The target was 50S ribosomal protein L29 from Xanthobacter.

Target sequence: MTVSLRHQAEEAELDLMEYRDWIEILSGTQDEKARRTPEQLANMRIRLGRKEAIAETLGRLADRADARRAAEQGSTAA

Starting nanobody, numbered sequentially along the chain: EVQLVESGGGVVQPGGSLRLSCVASRIPVSSVSMAWYRQTPGNQRDWLATIFLSGKLGYADSVKGRFTVSRDNAKNTVYLQMNSLRPEDTALYYCRDFRNGYWGQGTLVTVSS

The two are predicted to dock like this:
């Protein structure tokens, strides 16, 4: 099953946003079972950087695909 | 500007239930992650539950199985269903918009015999 680049970019952005929210939750909570150590939070922030790169790359690819499609539609309409 | 208004707090006996509401204005609750927090005197606000933008749910261990977060997009409202309440659940309860960082004014829940 094939998903569009736009769909993949949207899913990567949702994953990134959720992970960012988790870091905020886990860094501020007093719940001992949910609380993360400074080392654990640092590792999560490294992983966040990877998720940011993925979302940016997919976003650029999706933007280029959308622009190509729009140009093709405008060309056929002319 | 975004405003969040919590309601539904009150006095309830141990083992009882309450349903809190958080009505948002000027932002769709479906467009952001929304969370519930609570605060006791002398302590920071503490995270309880989140409904993420994706629709996934997260809960603090202290409330897992007793509390349920949900949203009603038509009413632009997020709910916290609280069951099996305990005296230690006594607190001021807040909702939060993760995009803008805004808090509501809070609604007081008192669990006492």
């Amino acid at each position: 099953m094939t998903v569009s680049l736009r769909h993949q970019a949207e899913e990567a952005e949702l994953d990134l946003m959720e992970y960012r929210d988790w870091i905020e939750i886990l860094s501020g909570t007093q719940d001992e079972k949910a609380r993360r150590t400074p080392e654990q939070l640092a590792n999560m922030r490294i992983r966040l950087g990877r998720k940011e790169a993925i979302a940016e790359t997919l976003g650029r690819l999706a933007d280029r695909a959308d622009a190509r499609r729009a140009a093709e539609q405008g060309s056929t309409a002319a | 500007e975004v405003q969040l208004v919590e309601s539904g707090g009150g006095v309830v006996q141990p083992g009882g239930s309450l349903r809190l509401s958080c009505v948002a204005s000027r932002i769709p609750v479906s467009s952001v992650s929304m969370a519930w927090y609570r605060q006791t005197p002398g302590n920071q606000r503490d995270w309880l539950a989140t409904i993420f933008l994706s629709g996934k749910l997260g809960y603090a261990d202290s409330v897992k199985g007793r509390f349920t977060v949900s949203r009603d997009n038509a009413k632009n409202t997020v709910y916290l269903q609280m069951n099996s309440l305990r005296p230690e659940d006594t607190a001021l309860y807040y909702c939060r918009d993760f995009r803008n960082g805004y808090w509501g004014q809070g609604t007081l829940v008192t669990v006492s015999s």

All structures and effects on binding reported here came from computation, not experiment.

The first step, Gly58Leu, replaced a CDR2 glycine that only grazed target Trp22. Predicted affinity decreased sharply. No reliable binding pose emerged, possibly because the site had no room for leucine.

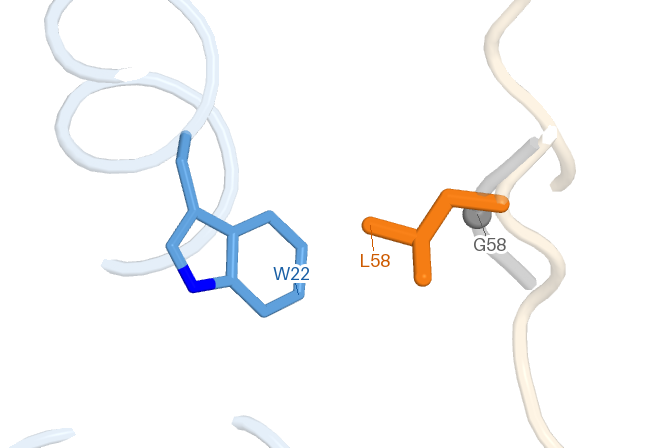
Gly58Leu beside target Trp22, with the old residue in gray, the new one in orange and target residues in blue. In every panel, a dashed line is a polar contact in that particular model; the text counts only contacts that most of the models share.

Ser33Lys removed a CDR1 hydroxyl that hydrogen-bonded to target Asp21. The variant was predicted to bind much more weakly. It could not be placed reliably, suggesting that lysine fitted poorly despite its complementary charge.

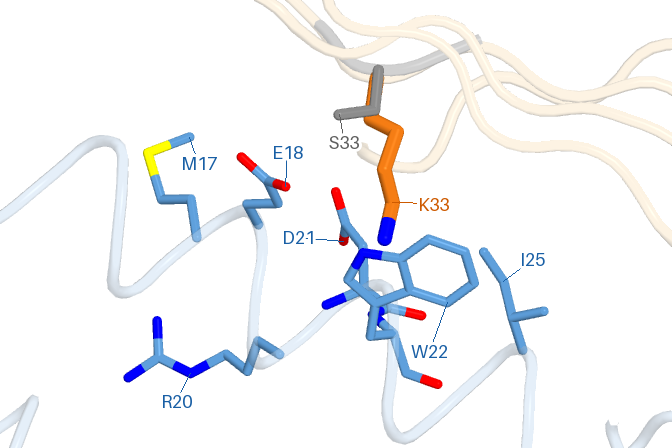
Ser33Lys shown against target Asp21 and its neighbors.

Ser33Glu exchanged the same hydrogen-bonding serine for an acid. Predicted affinity decreased. The glutamate lay against target Asp21, where like charges probably repelled, and binder Lys56 lost its salt bridge to target Glu18.

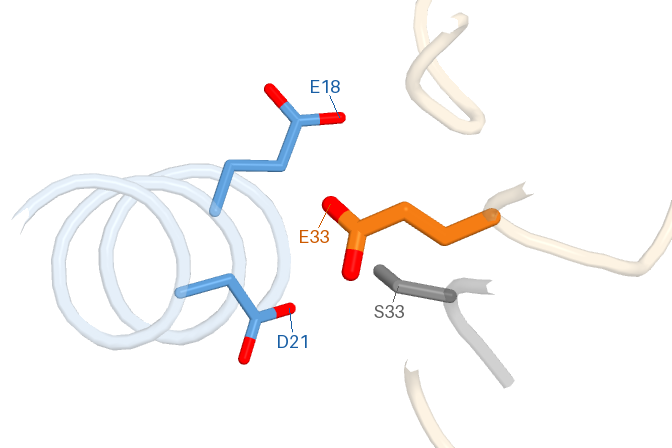
Ser33Glu with target Glu18 and Asp21.

In CDR2, Leu53Gln altered a residue that packed against target Leu14 and Met17. Predicted affinity was essentially unchanged, and the parent sequence was kept. Glutamine retained only the Leu14 contact, but a new hydrogen bond from binder Ser54 to target Glu18 may have compensated.

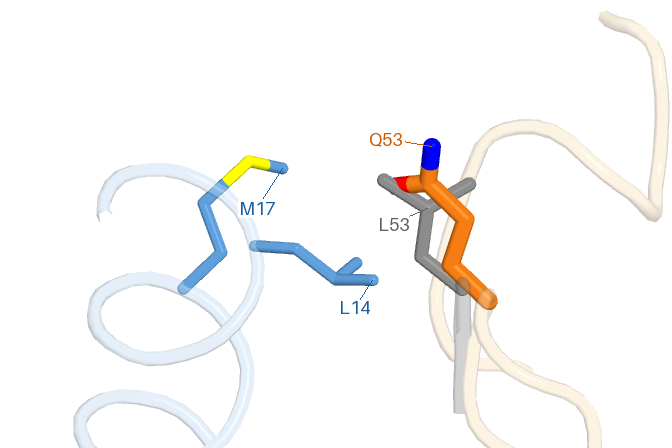
Leu53Gln with target Leu14 and Met17.

Phe98Trp enlarged a CDR3 ring that rested on target Asp21 and Ile25. A large decrease in predicted affinity followed. No dependable pose was found, perhaps because the indole was too bulky.

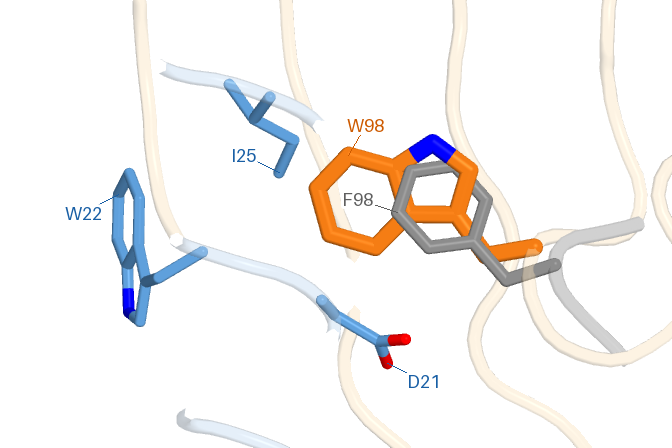
Phe98Trp shown against target Asp21, Trp22 and Ile25.

Phe52His changed the CDR2 residue that contacted target Glu18, Asp21, Trp22 and Ile25. This variant was predicted to bind far more weakly. Its position was uncertain, and the smaller, polar ring was probably a poor partner for the tryptophan and isoleucine.

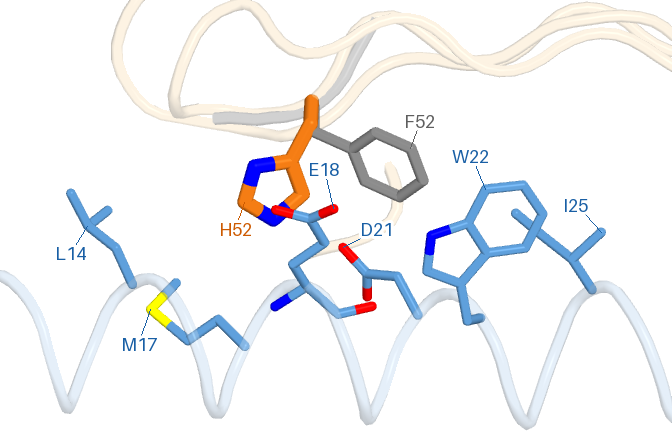
Phe52His shown against target Glu18, Asp21, Trp22 and Ile25.

Ser54Asn replaced a CDR2 serine that scarcely reached target Glu18. Predicted affinity stayed about level, so the substitution was not kept. Asparagine hydrogen-bonded to Glu18 and touched target Leu14, while binder Asp46 stopped packing against target Gln30, and these changes may have balanced.

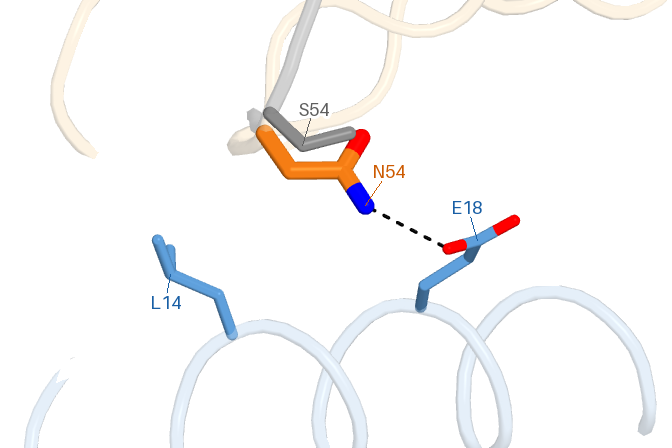
Ser54Asn with target Leu14 and Glu18.

The next step combined Thr50Leu, Phe52Leu and Arg96His. Thr50 in CDR2 had brushed target Ile25, Phe52 had covered the patch around target Trp22, and Arg96 in CDR3 had formed a salt bridge with target Glu24. Predicted affinity decreased. No credible pose remained, and although losing the ring or the charge could have mattered, the effects were not separable.

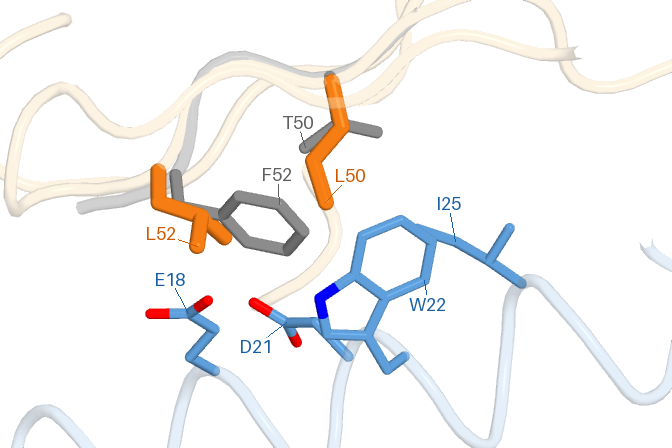
Phe52Leu and Thr50Leu shown against target Glu18, Asp21, Trp22 and Ile25.

Phe52Trp placed a larger ring where phenylalanine had met target Glu18, Asp21, Trp22 and Ile25. The variant was predicted to bind much more weakly. Like the histidine variant, it lacked a reliable pose, suggesting that the site needed phenylalanine's particular size and nonpolar character.

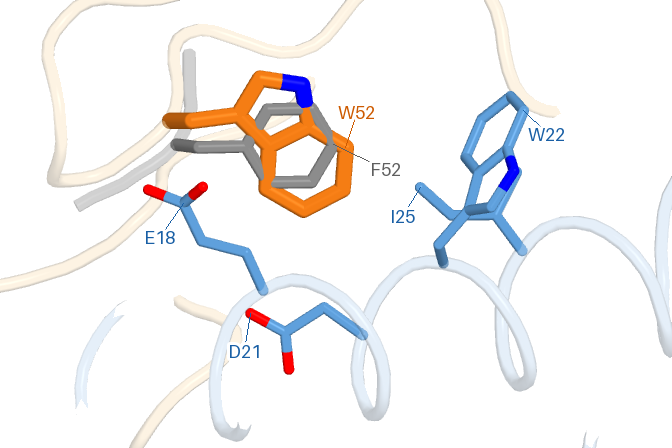
Phe52Trp with target Glu18, Asp21, Trp22 and Ile25.

Leu53Lys, Lys56His and Phe98Gly were introduced together. The original residues had, respectively, packed against target Leu14 and Met17, paired with target Glu18, and covered target Asp21 and Ile25. Predicted affinity decreased. The nanobody adopted a different pose, with Lys53 bridging to target Asp63 but near the like-charged Arg6, His56 hydrogen-bonded to target Glu10, and the Gly98 backbone bonded to target Arg20. These contacts apparently did not replace those lost.

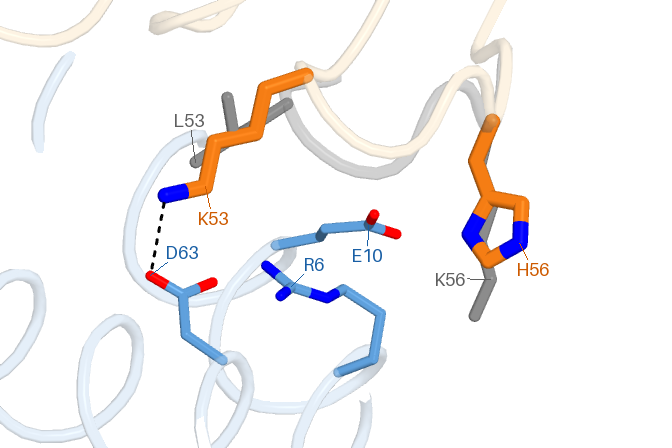
Leu53Lys and Lys56His shown against target Arg6, Glu10 and Asp63.

Ser33Ala, Phe52Trp and Phe98Gly jointly altered the hydrogen-bond partner of target Asp21 and both rings that contacted target Ile25. Predicted affinity decreased steeply. The complex could not be modelled with confidence, as with Phe52Trp alone, so little could be inferred about the other two substitutions.

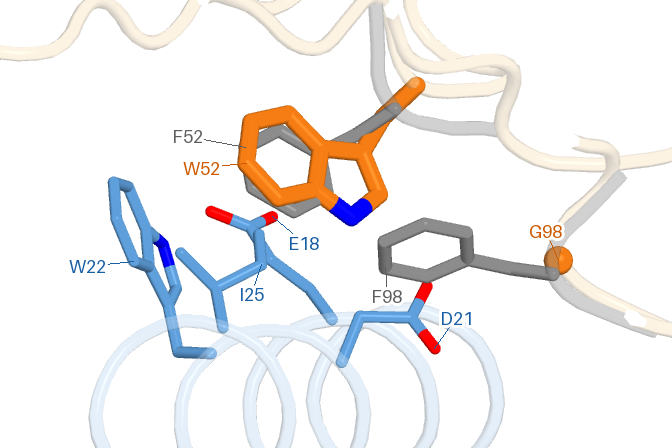
Phe52Trp and Phe98Gly shown against target Glu18, Asp21, Trp22 and Ile25.

Ser33Leu, Thr50Val and Lys56Leu replaced residues that had, in turn, hydrogen-bonded to target Asp21, grazed Ile25 and formed a salt bridge with Glu18. The variant was predicted to bind about as tightly as the parent sequence, which was retained. Leu33 packed against target Asp21 and Ile25, Val50 also met Ile25, and Leu56 hardly reached Glu18. This packing, with new hydrogen bonds from binder Ser54 and Ser62, may have offset the lost polar contacts.

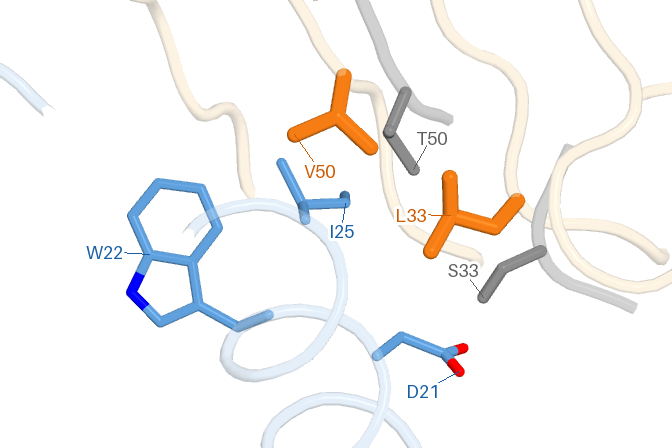
Ser33Leu and Thr50Val with target Asp21, Trp22 and Ile25.

Phe98Ile exchanged the ring over target Asp21 and Ile25 for a branched aliphatic side chain. Predicted affinity increased, and the variant became the parent sequence. Isoleucine kept both contacts and added target Glu24, while binder Trp47, Thr50 and Ala60 gained packing against target Ala34, Ile25 and Asp31, respectively. Given the tryptophan result, a more compact hydrophobic residue probably let the surfaces fit more closely.

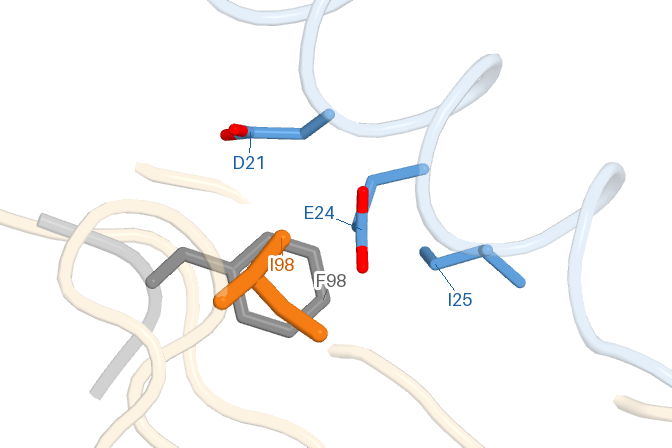
Phe98Ile with target Asp21, Glu24 and Ile25.

Leu53Pro replaced the leucine that lay against target Leu14 and Met17. The variant was predicted to bind more tightly and was carried forward. Proline kept those contacts and added target Glu18, which also gained a hydrogen bond from the binder's Ser54 backbone, although binder Phe52 lost contact with target Asp21 and Ile25. Proline may have held CDR2 in a favorable conformation.

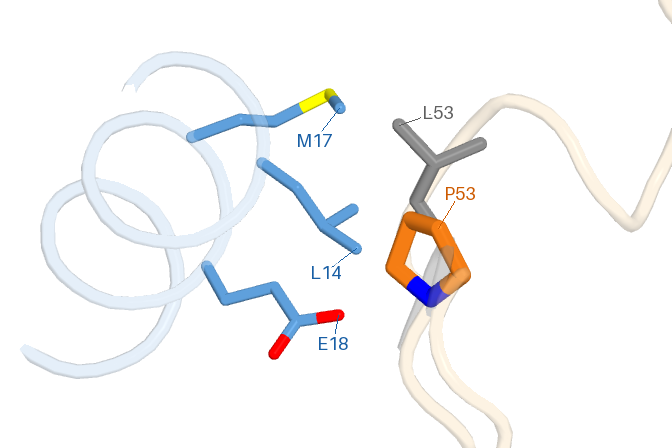
Leu53Pro with target Leu14, Met17 and Glu18.

Ser54Arg was combined with Arg99Gln and Asn100Gly in CDR3. Ser54 had by then hydrogen-bonded to target Glu18 through both backbone and side chain, Arg99 had grazed target Asp21, and Asn100 had no persistent contact. Predicted affinity increased, and all three substitutions entered the parent sequence. Arg54 formed salt bridges with target Glu11, Asp15 and Glu18, packed against Leu14 and kept the backbone bond, whereas Gln99 and Gly100 made little or no contact. Charge pairing was a plausible explanation, although this step did not isolate it.

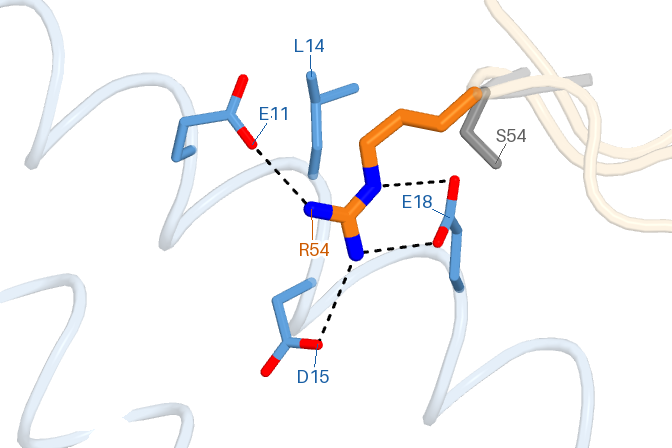
Ser54Arg with target Glu11, Leu14, Asp15 and Glu18.

Arg54Lys changed the basic group that engaged those three target acids. The variant was predicted to bind more weakly. Lysine retained only the Glu11 salt bridge and the Leu14 contact, suggesting that arginine's broad guanidinium group mattered beyond its charge.

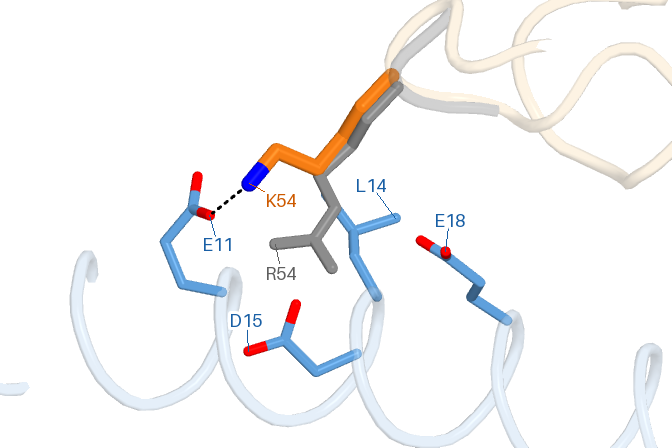
Arg54Lys with target Glu11, Leu14, Asp15 and Glu18.

Arg96Glu reversed the charge of the residue paired with target Glu24. Predicted affinity decreased greatly. The glutamate made no stable target contact, and binder Ile98 also lost Glu24, probably because repulsion had replaced attraction.

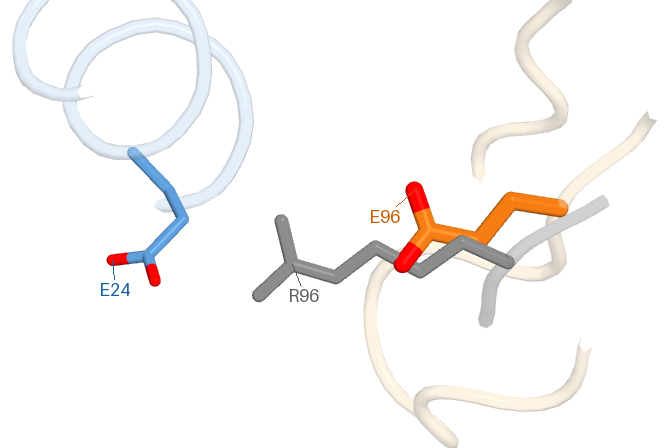
Arg96Glu with target Glu24.

Gln99Tyr enlarged a residue that only brushed target Met17 and Asp21. There was no appreciable change in predicted affinity, and glutamine was kept. Tyrosine packed against target Arg20, a contact that apparently added little.

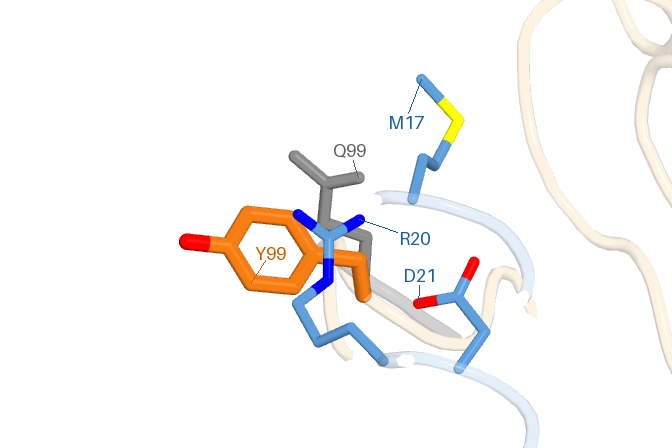
Gln99Tyr with target Met17, Arg20 and Asp21.

The best design carried Leu53Pro, Ser54Arg, Phe98Ile, Arg99Gln and Asn100Gly. It had a confidently modelled interface and was predicted to bind far more tightly than the starting nanobody.

Final sequence: EVQLVESGGGVVQPGGSLRLSCVASRIPVSSVSMAWYRQTPGNQRDWLATIFPRGKLGYADSVKGRFTVSRDNAKNTVYLQMNSLRPEDTALYYCRDIQGGYWGQGTLVTVSS

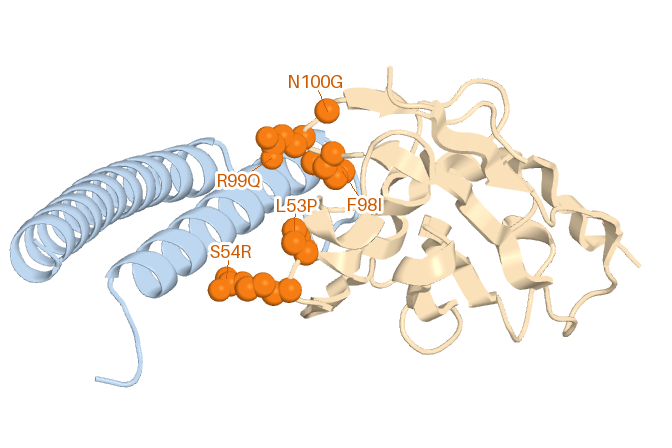
The final complex, with the target in pale blue, the binder in pale orange and side chains that differ from the start as orange spheres.

Overall, the predictions favored a binder that paired basic residues with the target's helical acids and closely covered its Trp22 and Ile25. Arginine suited binder position 54, facing target Glu11, Asp15 and Glu18, and position 96, facing Glu24. Binder Trp47, Thr50, Phe52 and the compact Ile98 supplied the central packing, with proline preferred at 53. Binder Ser33 hydrogen-bonded to target Asp21, while framework Ala60 and Asp61 met target loop residues Asp31 and Lys33.

The predictions disfavored acids at binder positions 33 and 96, lysine at 33 or in place of Arg54, histidine or tryptophan at 52, leucine at 58 and tryptophan at 98. Added contacts alone, as with Asn54 or Tyr99, did not increase predicted affinity.